The target was the flagellar protein FliT from Enterobacter agglomerans.

Target sequence: MPHNALLQTEDLLASSTELLAFATAEDWVNFGELMPQYMLRLQALCNVCFALNDPDAQAQIKPVMLRLQAQHDAVISHTRNRLDQLSYAVTSLQKSRNTARAYSDF

Starting nanobody, numbered sequentially along the chain: QVQLVESGGGLVQAGGSLRLSCAASGFIFSRNSMYWYRQAPGKEREWVAAISILGKIKEYADSVKGRFTISRDNAKNTVYLQMNSLKPEDTAVYYCYVDVGRDYWGQGTQVTVSA

Predicted starting complex, target first:
Amino acid sequence: MPHNALLQTEDLLASSTELLAFATAEDWVNFGELMPQYMLRLQALCNVCFALNDPDAQAQIKPVMLRLQAQHDAVISHTRNRLDQLSYAVTSLQKSRNTARAYSDF
Amino acid sequence: QVQLVESGGGLVQAGGSLRLSCAASGFIFSRNSMYWYRQAPGKEREWVAAISILGKIKEYADSVKGRFTISRDNAKNTVYLQMNSLKPEDTAVYYCYVDVGRDYWGQGTQVTVSA
Repeated sequence: MPHNALLQTEDLLASSTELLAFATAEDWVNFGELMPQYMLRLQALCNVCFALNDPDAQAQIKPVMLRLQAQHDAVISHTRNRLDQLSYAVTSLQKSRNTARAYSDF
Repeated sequence: QVQLVESGGGLVQAGGSLRLSCAASGFIFSRNSMYWYRQAPGKEREWVAAISILGKIKEYADSVKGRFTISRDNAKNTVYLQMNSLKPEDTAVYYCYVDVGRDYWGQGTQVTVSA
């Protein structure tokens, strides 16, 4: 059990790497299919980590969690950029047809 | 839907070796950690080994560390447990396990280690 959190963290690192690869390839279908499970597993890991009482286990986990946080931030950045691209495209189409209000509420 | 089918159990003398296999289907195998558990008669089911989705992290219960090796082949959707230096206390039904939002267990394979 004390190594279960470390194994889960390494699995989330692998999943975040896959999400980043999907974003880079603009494979938003597979990105969207993996993202909900990734977020649920991330929340579950956070709950397990808050329950850890072993200082040695906490010390082993910390550097892997920092790496995961960095990859997670990159996943979120790609998501925001994609939403901005879609918002810009919708605004441009609406301006072409009419001066109707744009879908632009990021 | 999700199926886990263990094989490779049997009767072996103490000091011997066995290799268990677990064939998996009905979920994306390469996106899920895999686990081995065992249950001796009259005892609670206990964790034995775990392997991460890429196979980079392998974890073992203290009672089997150094004797058992977990591995996986993502192309074949199969997880393995190589059991060496078997002892009578390793006698149990061995189960493959995965959590894909729900717990799924195989039917188990019997391992019997005679003195």

All structures here were computed, and every binding outcome is a prediction drawn from them rather than a measurement.

## Candidate 1

Y35T, I53V and I57E together gave a predicted loss. In the starting nanobody, CDR1 residue Y35 grazed target N4 and L7. In CDR2, I53 lay against target D11 and made a backbone hydrogen bond with it, while I57 rested on target L7 and E10. The variant could not be placed reliably. A glutamate near E10 may have been repelled, but no replacement was tested alone.

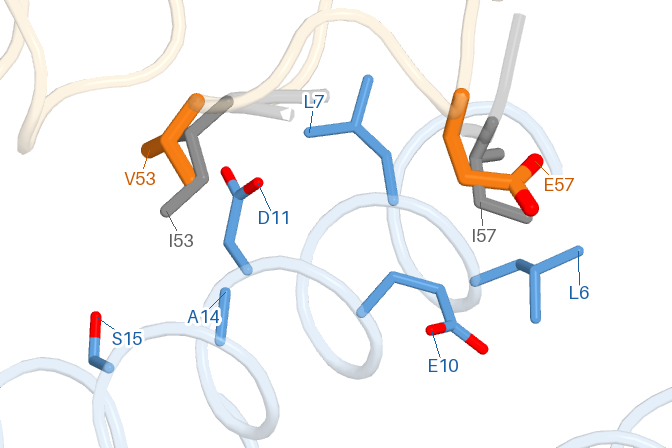
I57E and I53V near target L7, E10 and D11, with old side chains gray, new ones orange and target residues blue. In every panel, a dashed line is a polar contact in that particular model; the description keeps to bonds found in a majority of the models.

## Candidate 2

The predicted effect of R31Y with Y35S was negative. Binder R31, in CDR1, had formed a salt bridge with target E18, touched L34 and made a backbone hydrogen bond to R41. Tyrosine could not keep a salt bridge, and serine removed the ring at position 35. With the new pose uncertain, neither cost could be confirmed.

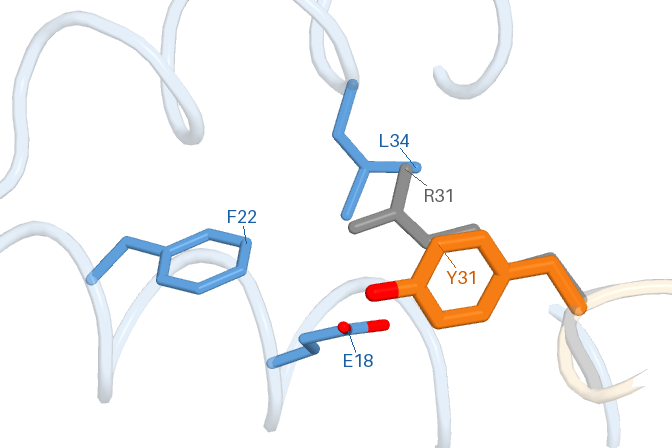
R31Y laid onto the earlier pose, beside target E18, F22 and L34.

## Candidate 3

Three CDR2 replacements, I51A, L54W and I57L, produced a predicted loss. Binder I51 had only brushed target L7, whereas L54 sat against A14 and I57 against L7 and E10. All three positions stayed hydrophobic, so altered shape was a plausible cause, though no dependable complex emerged.

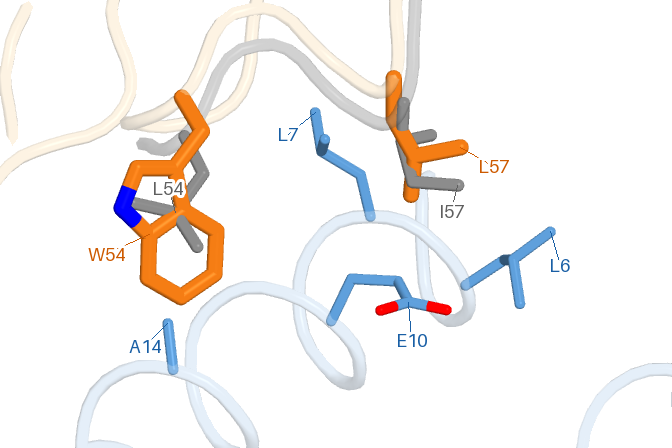
I57L and L54W near target L7, E10 and A14.

## Candidate 4

S33T alone had a negative predicted effect. The CDR1 serine had hydrogen-bonded to target D11. Threonine kept the hydroxyl, but its extra methyl may have fitted poorly in this arrangement, and the binder's position became uncertain.

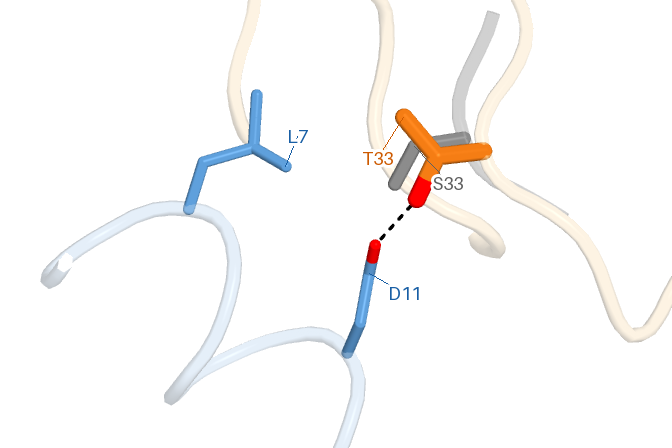
S33T beside target L7 and D11.

## Candidate 5

I57L on its own was a predicted loss. The isoleucine had lain against target L7 and E10, and the leucine variant found no convincing placement. The two residues are the same size, which suggested that side-chain branching mattered here.

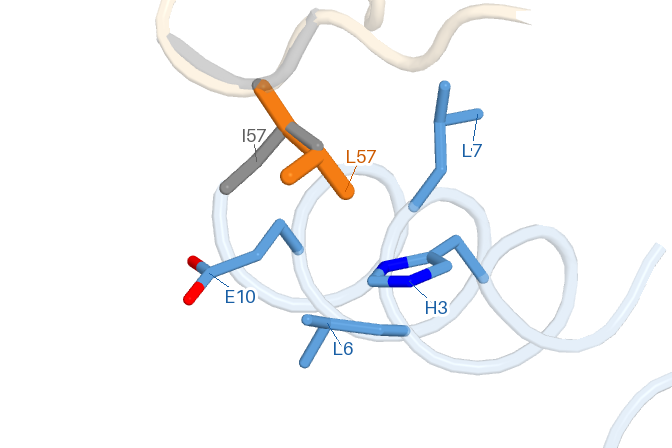
I57L laid onto the earlier pose, near target H3, L6, L7 and E10.

## Candidate 6

For A50I with S52F, the predicted effect was negative. Both small CDR2 residues had faced target L7, A50 marginally and S52 more closely. Larger side chains may have crowded the helix, although the complex was too uncertain to show this.

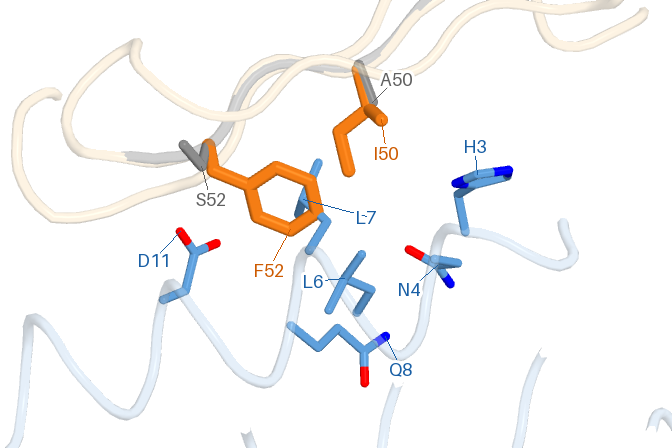
S52F and A50I laid onto the earlier pose, near target N4, L7, Q8 and D11.

## Candidate 7

R31D with E59K brought a predicted gain and became the working design. Binder E59, in CDR2, had scarcely reached target H3 and L7. K59 lay against P2 and L7 and formed a salt bridge with E10. Binder D31 gave up the arginine's contacts and only grazed target R41.

The pose also shifted. Binder S33 moved its hydrogen bond from target D11 to N4, Y35 bonded to the backbone of P2, and framework W47 met M1. Binder N32 lost its bond to R41, and I53 its packing against D11. Both charge reversals suited their new neighbours, but their contributions could not be separated.

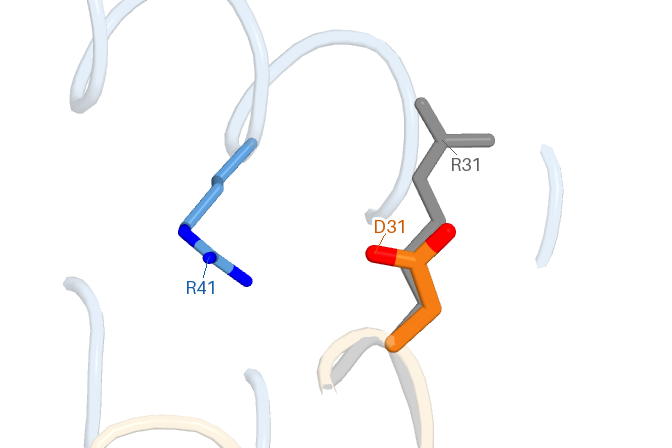
R31D beside target R41, with the old binder laid onto the new pose.

## Candidate 8

A large predicted loss followed I53Q with I57L. Binder I53 had rested on target Q8 and kept its backbone bond to D11, while I57 touched E10. No reliable pose remained. I57L had already been unfavourable in the starting design, so the polar glutamine was not necessarily responsible.

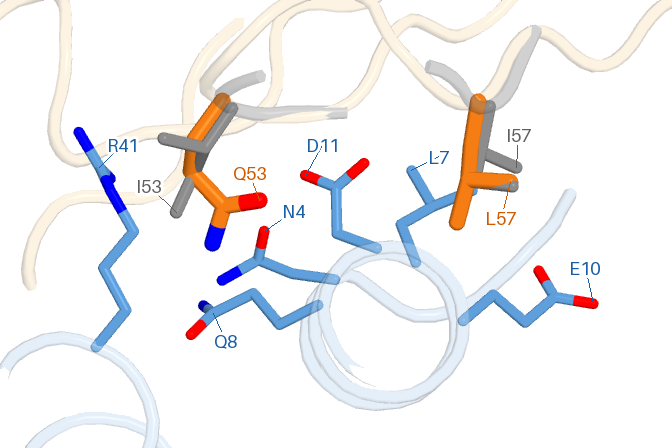
I57L and I53Q laid onto the earlier pose, near target Q8, E10, D11 and R41.

## Candidate 9

K56Y yielded a large predicted gain and was carried forward. The CDR2 lysine had touched target A14 and formed a salt bridge with E18. The tyrosine lay along D11, A14, S15 and E18, hydrogen-bonded to E18 and made a backbone hydrogen bond with D11. Broader coverage of the helix apparently outweighed both the lost salt bridge and the loss of binder Y35's bond to target P2.

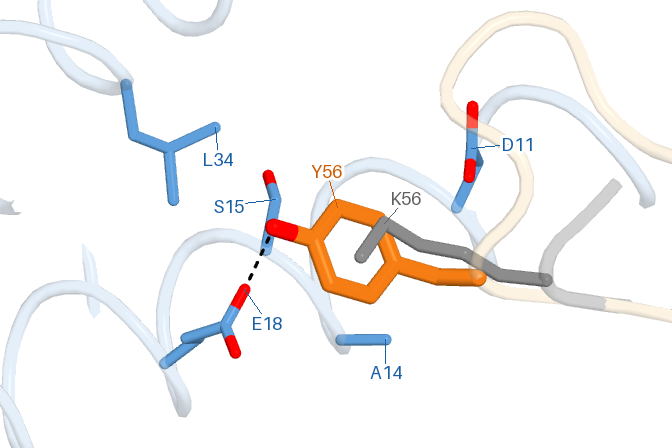
K56Y beside target D11, A14, S15 and E18.

## Candidate 10

The predicted effect of S52N was strongly negative. Binder S52 had fitted against target L7 and D11 and hydrogen-bonded to D11. Asparagine can also donate hydrogen bonds, yet the variant had no trustworthy placement, suggesting that the site needed serine's small size.

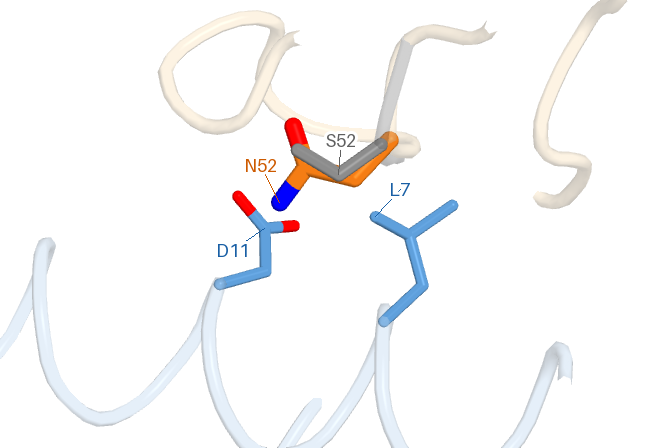
S52N laid onto the earlier pose, beside target L7 and D11.

## Candidate 11

Y35W had a positive predicted effect and joined the working design. The tyrosine had rested on target M1, whereas the tryptophan covered M1, P2, N4 and L7, where the N-terminal loop entered the helix. The larger ring probably buried more of this mostly nonpolar patch, even though binder A50 lost contact with P2.

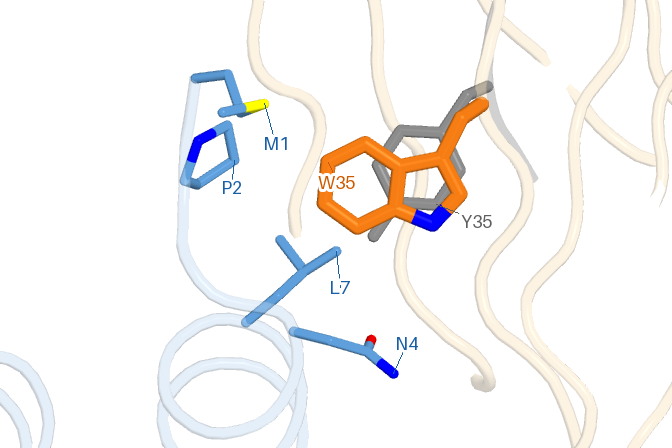
Y35W beside target M1, P2, N4 and L7.

## Candidate 12

Combining S33T, I57V and K59R gave a predicted gain, and all three were kept. Binder T33 preserved the hydrogen bond to target N4, and R59 retained the contacts with P2 and L7 and the salt bridge to E10. V57 still touched E10 and D11, but both it and binder S52 lost contact with L7. These contacts did not explain the improvement. S33T had been unfavourable when it faced D11, so its effect may have depended on the pose.

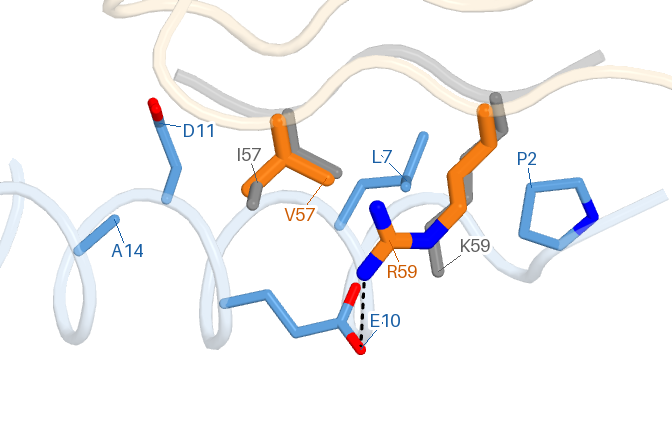
I57V and K59R near target P2, L7, E10 and D11.

## Candidate 13

T33S with Y56R led to a large predicted loss. Binder T33 had bonded to target N4, and Y56 had covered the helix from D11 to E18. The new pose was uncertain. Serine had served at position 33 before, making removal of the ring the likelier cause, even though arginine's charge suited the acidic surface.

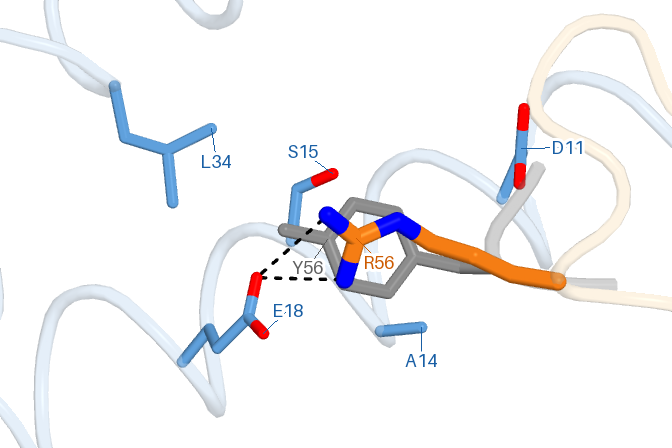
Y56R near target D11, A14, S15 and E18.

## Candidate 14

S52Y and L54R together had a strongly negative predicted effect. Binder S52 and L54 had both touched and hydrogen-bonded to target D11, L54 through a backbone bond, and L54 also lay against R41. The variant could not be positioned with confidence. Crowding at position 52 and a positive charge near R41 were both possible causes.

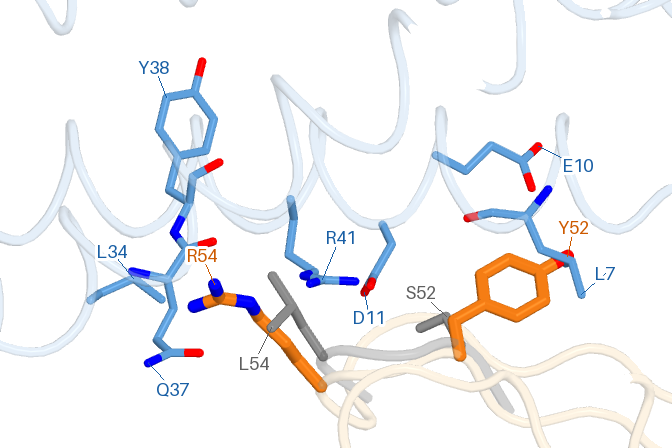
L54R and S52Y laid onto the earlier pose, near target L7, D11, Q37 and R41.

## Candidate 15

D31R, I53V and Y56G resulted in a large predicted loss. By then binder D31 had a salt bridge with target R41, I53 rested on Q8 and R41, and Y56 spanned D11 to E18. The replacements reversed a complementary charge, shortened a packing side chain and removed the ring. No dependable pose survived to show which mattered most.

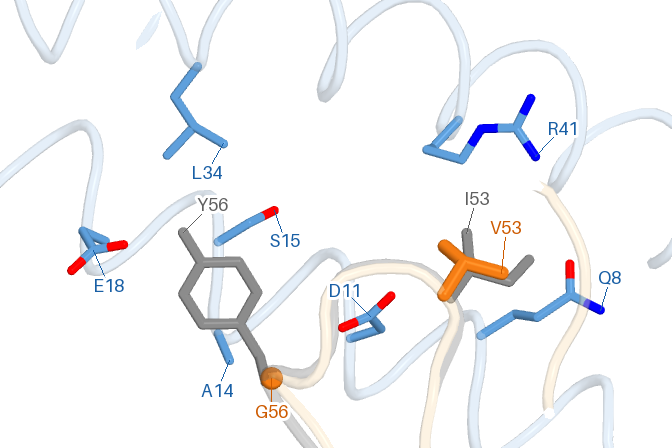
Y56G and I53V laid onto the earlier pose, near target Q8, D11, A14, E18 and R41.

## Candidate 16

The predicted effect of R59P was neutral, and the working design kept its arginine. Proline maintained the contacts with target P2 and L7 but lost the salt bridge to E10. At this stage, the charge pair appeared dispensable as long as the packing remained.

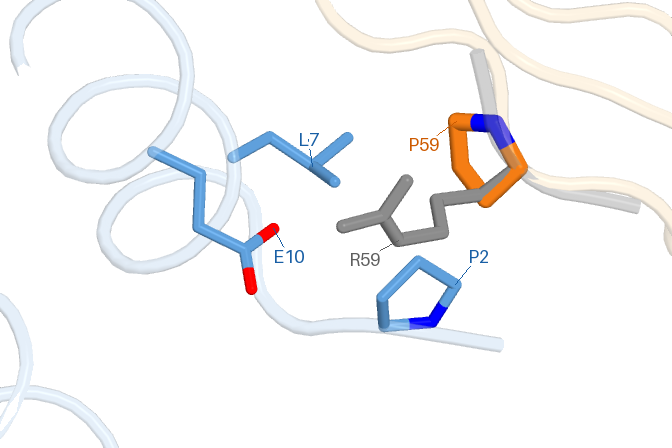
R59P beside target P2, L7 and E10.

## Candidate 17

L54R alone caused a large predicted loss. The arginine kept the backbone bond to target D11 and added a salt bridge with E18 and a hydrogen bond to Q37, but gave up leucine's packing against D11 and R41. Binder I53 also lost its Q8 contact and its bond to D11, and Y56 no longer rested on E18. The new polar contacts apparently could not offset the disturbed fit of CDR2.

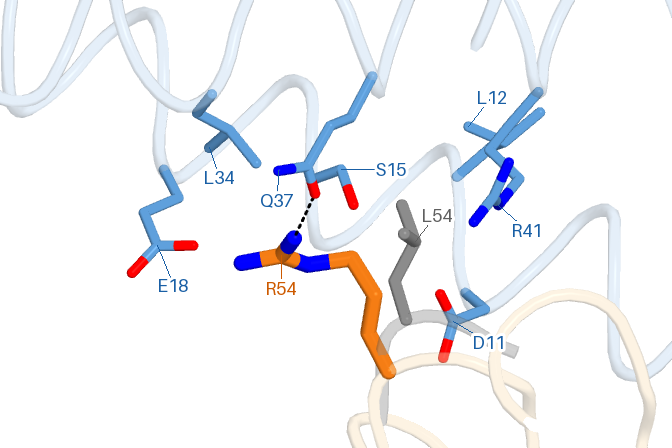
L54R near target D11, E18, Q37 and R41.

## Candidate 18

With D31K, S52D and R59N, the predicted effect was strongly negative. The original residues had paired with target R41, D11 and E10, respectively, and the variant's placement was unreliable. Like charges at K31 and target R41, and at D52 and target D11, probably mattered more than the lost E10 salt bridge.

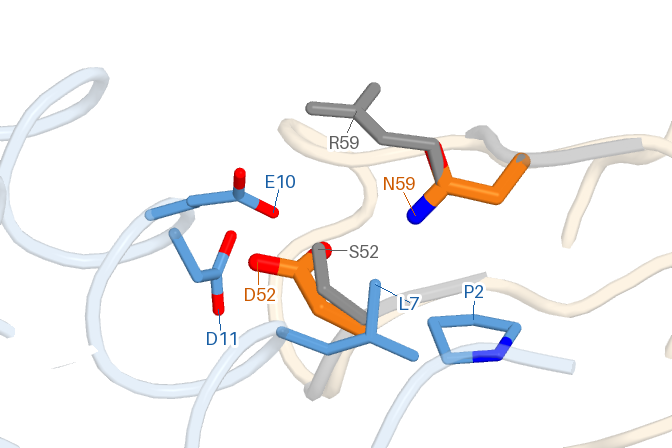
R59N and S52D laid onto the earlier pose, near target P2, L7, E10 and D11.

## Final design and target preferences

Candidate 12 was the best overall, with a confidently modelled interface and a large predicted gain over the start. It carried R31D, S33T, Y35W, K56Y, I57V and E59R.

Final sequence: QVQLVESGGGLVQAGGSLRLSCAASGFIFSDNTMWWYRQAPGKEREWVAAISILGYVKRYADSVKGRFTISRDNAKNTVYLQMNSLKPEDTAVYYCYVDVGRDYWGQGTQVTVSA

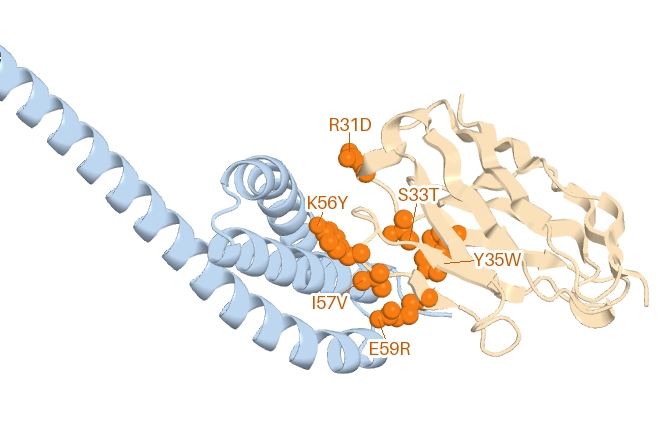
The whole final complex, with the target pale blue, the binder pale orange and side chains that differ from the start as orange spheres.

The predictions favoured aromatic coverage in two places. Binder Y56 lay along the target helix from D11 to E18, while W35, flanked by framework Y37 and W47, covered the N-terminal patch around M1 and P2. Between them, CDR2 surrounded target D11, with a small hydroxyl side chain at position 52, aliphatic residues at 53 and 54, and a beta-branched residue at 57.

At the edges, the favoured design had an acid at binder position 31 facing target R41 and a hydroxyl at 33 bonding to N4. Position 59 lay against target P2 and L7, and its positive charge was optional.

The predictions argued against enlarging S52, placing leucine at 57, removing the ring at 56, or setting like charges opposite each other, though some of this evidence came only from combined replacements. They also disfavoured arginine at 54, where a new salt bridge came at the expense of close packing.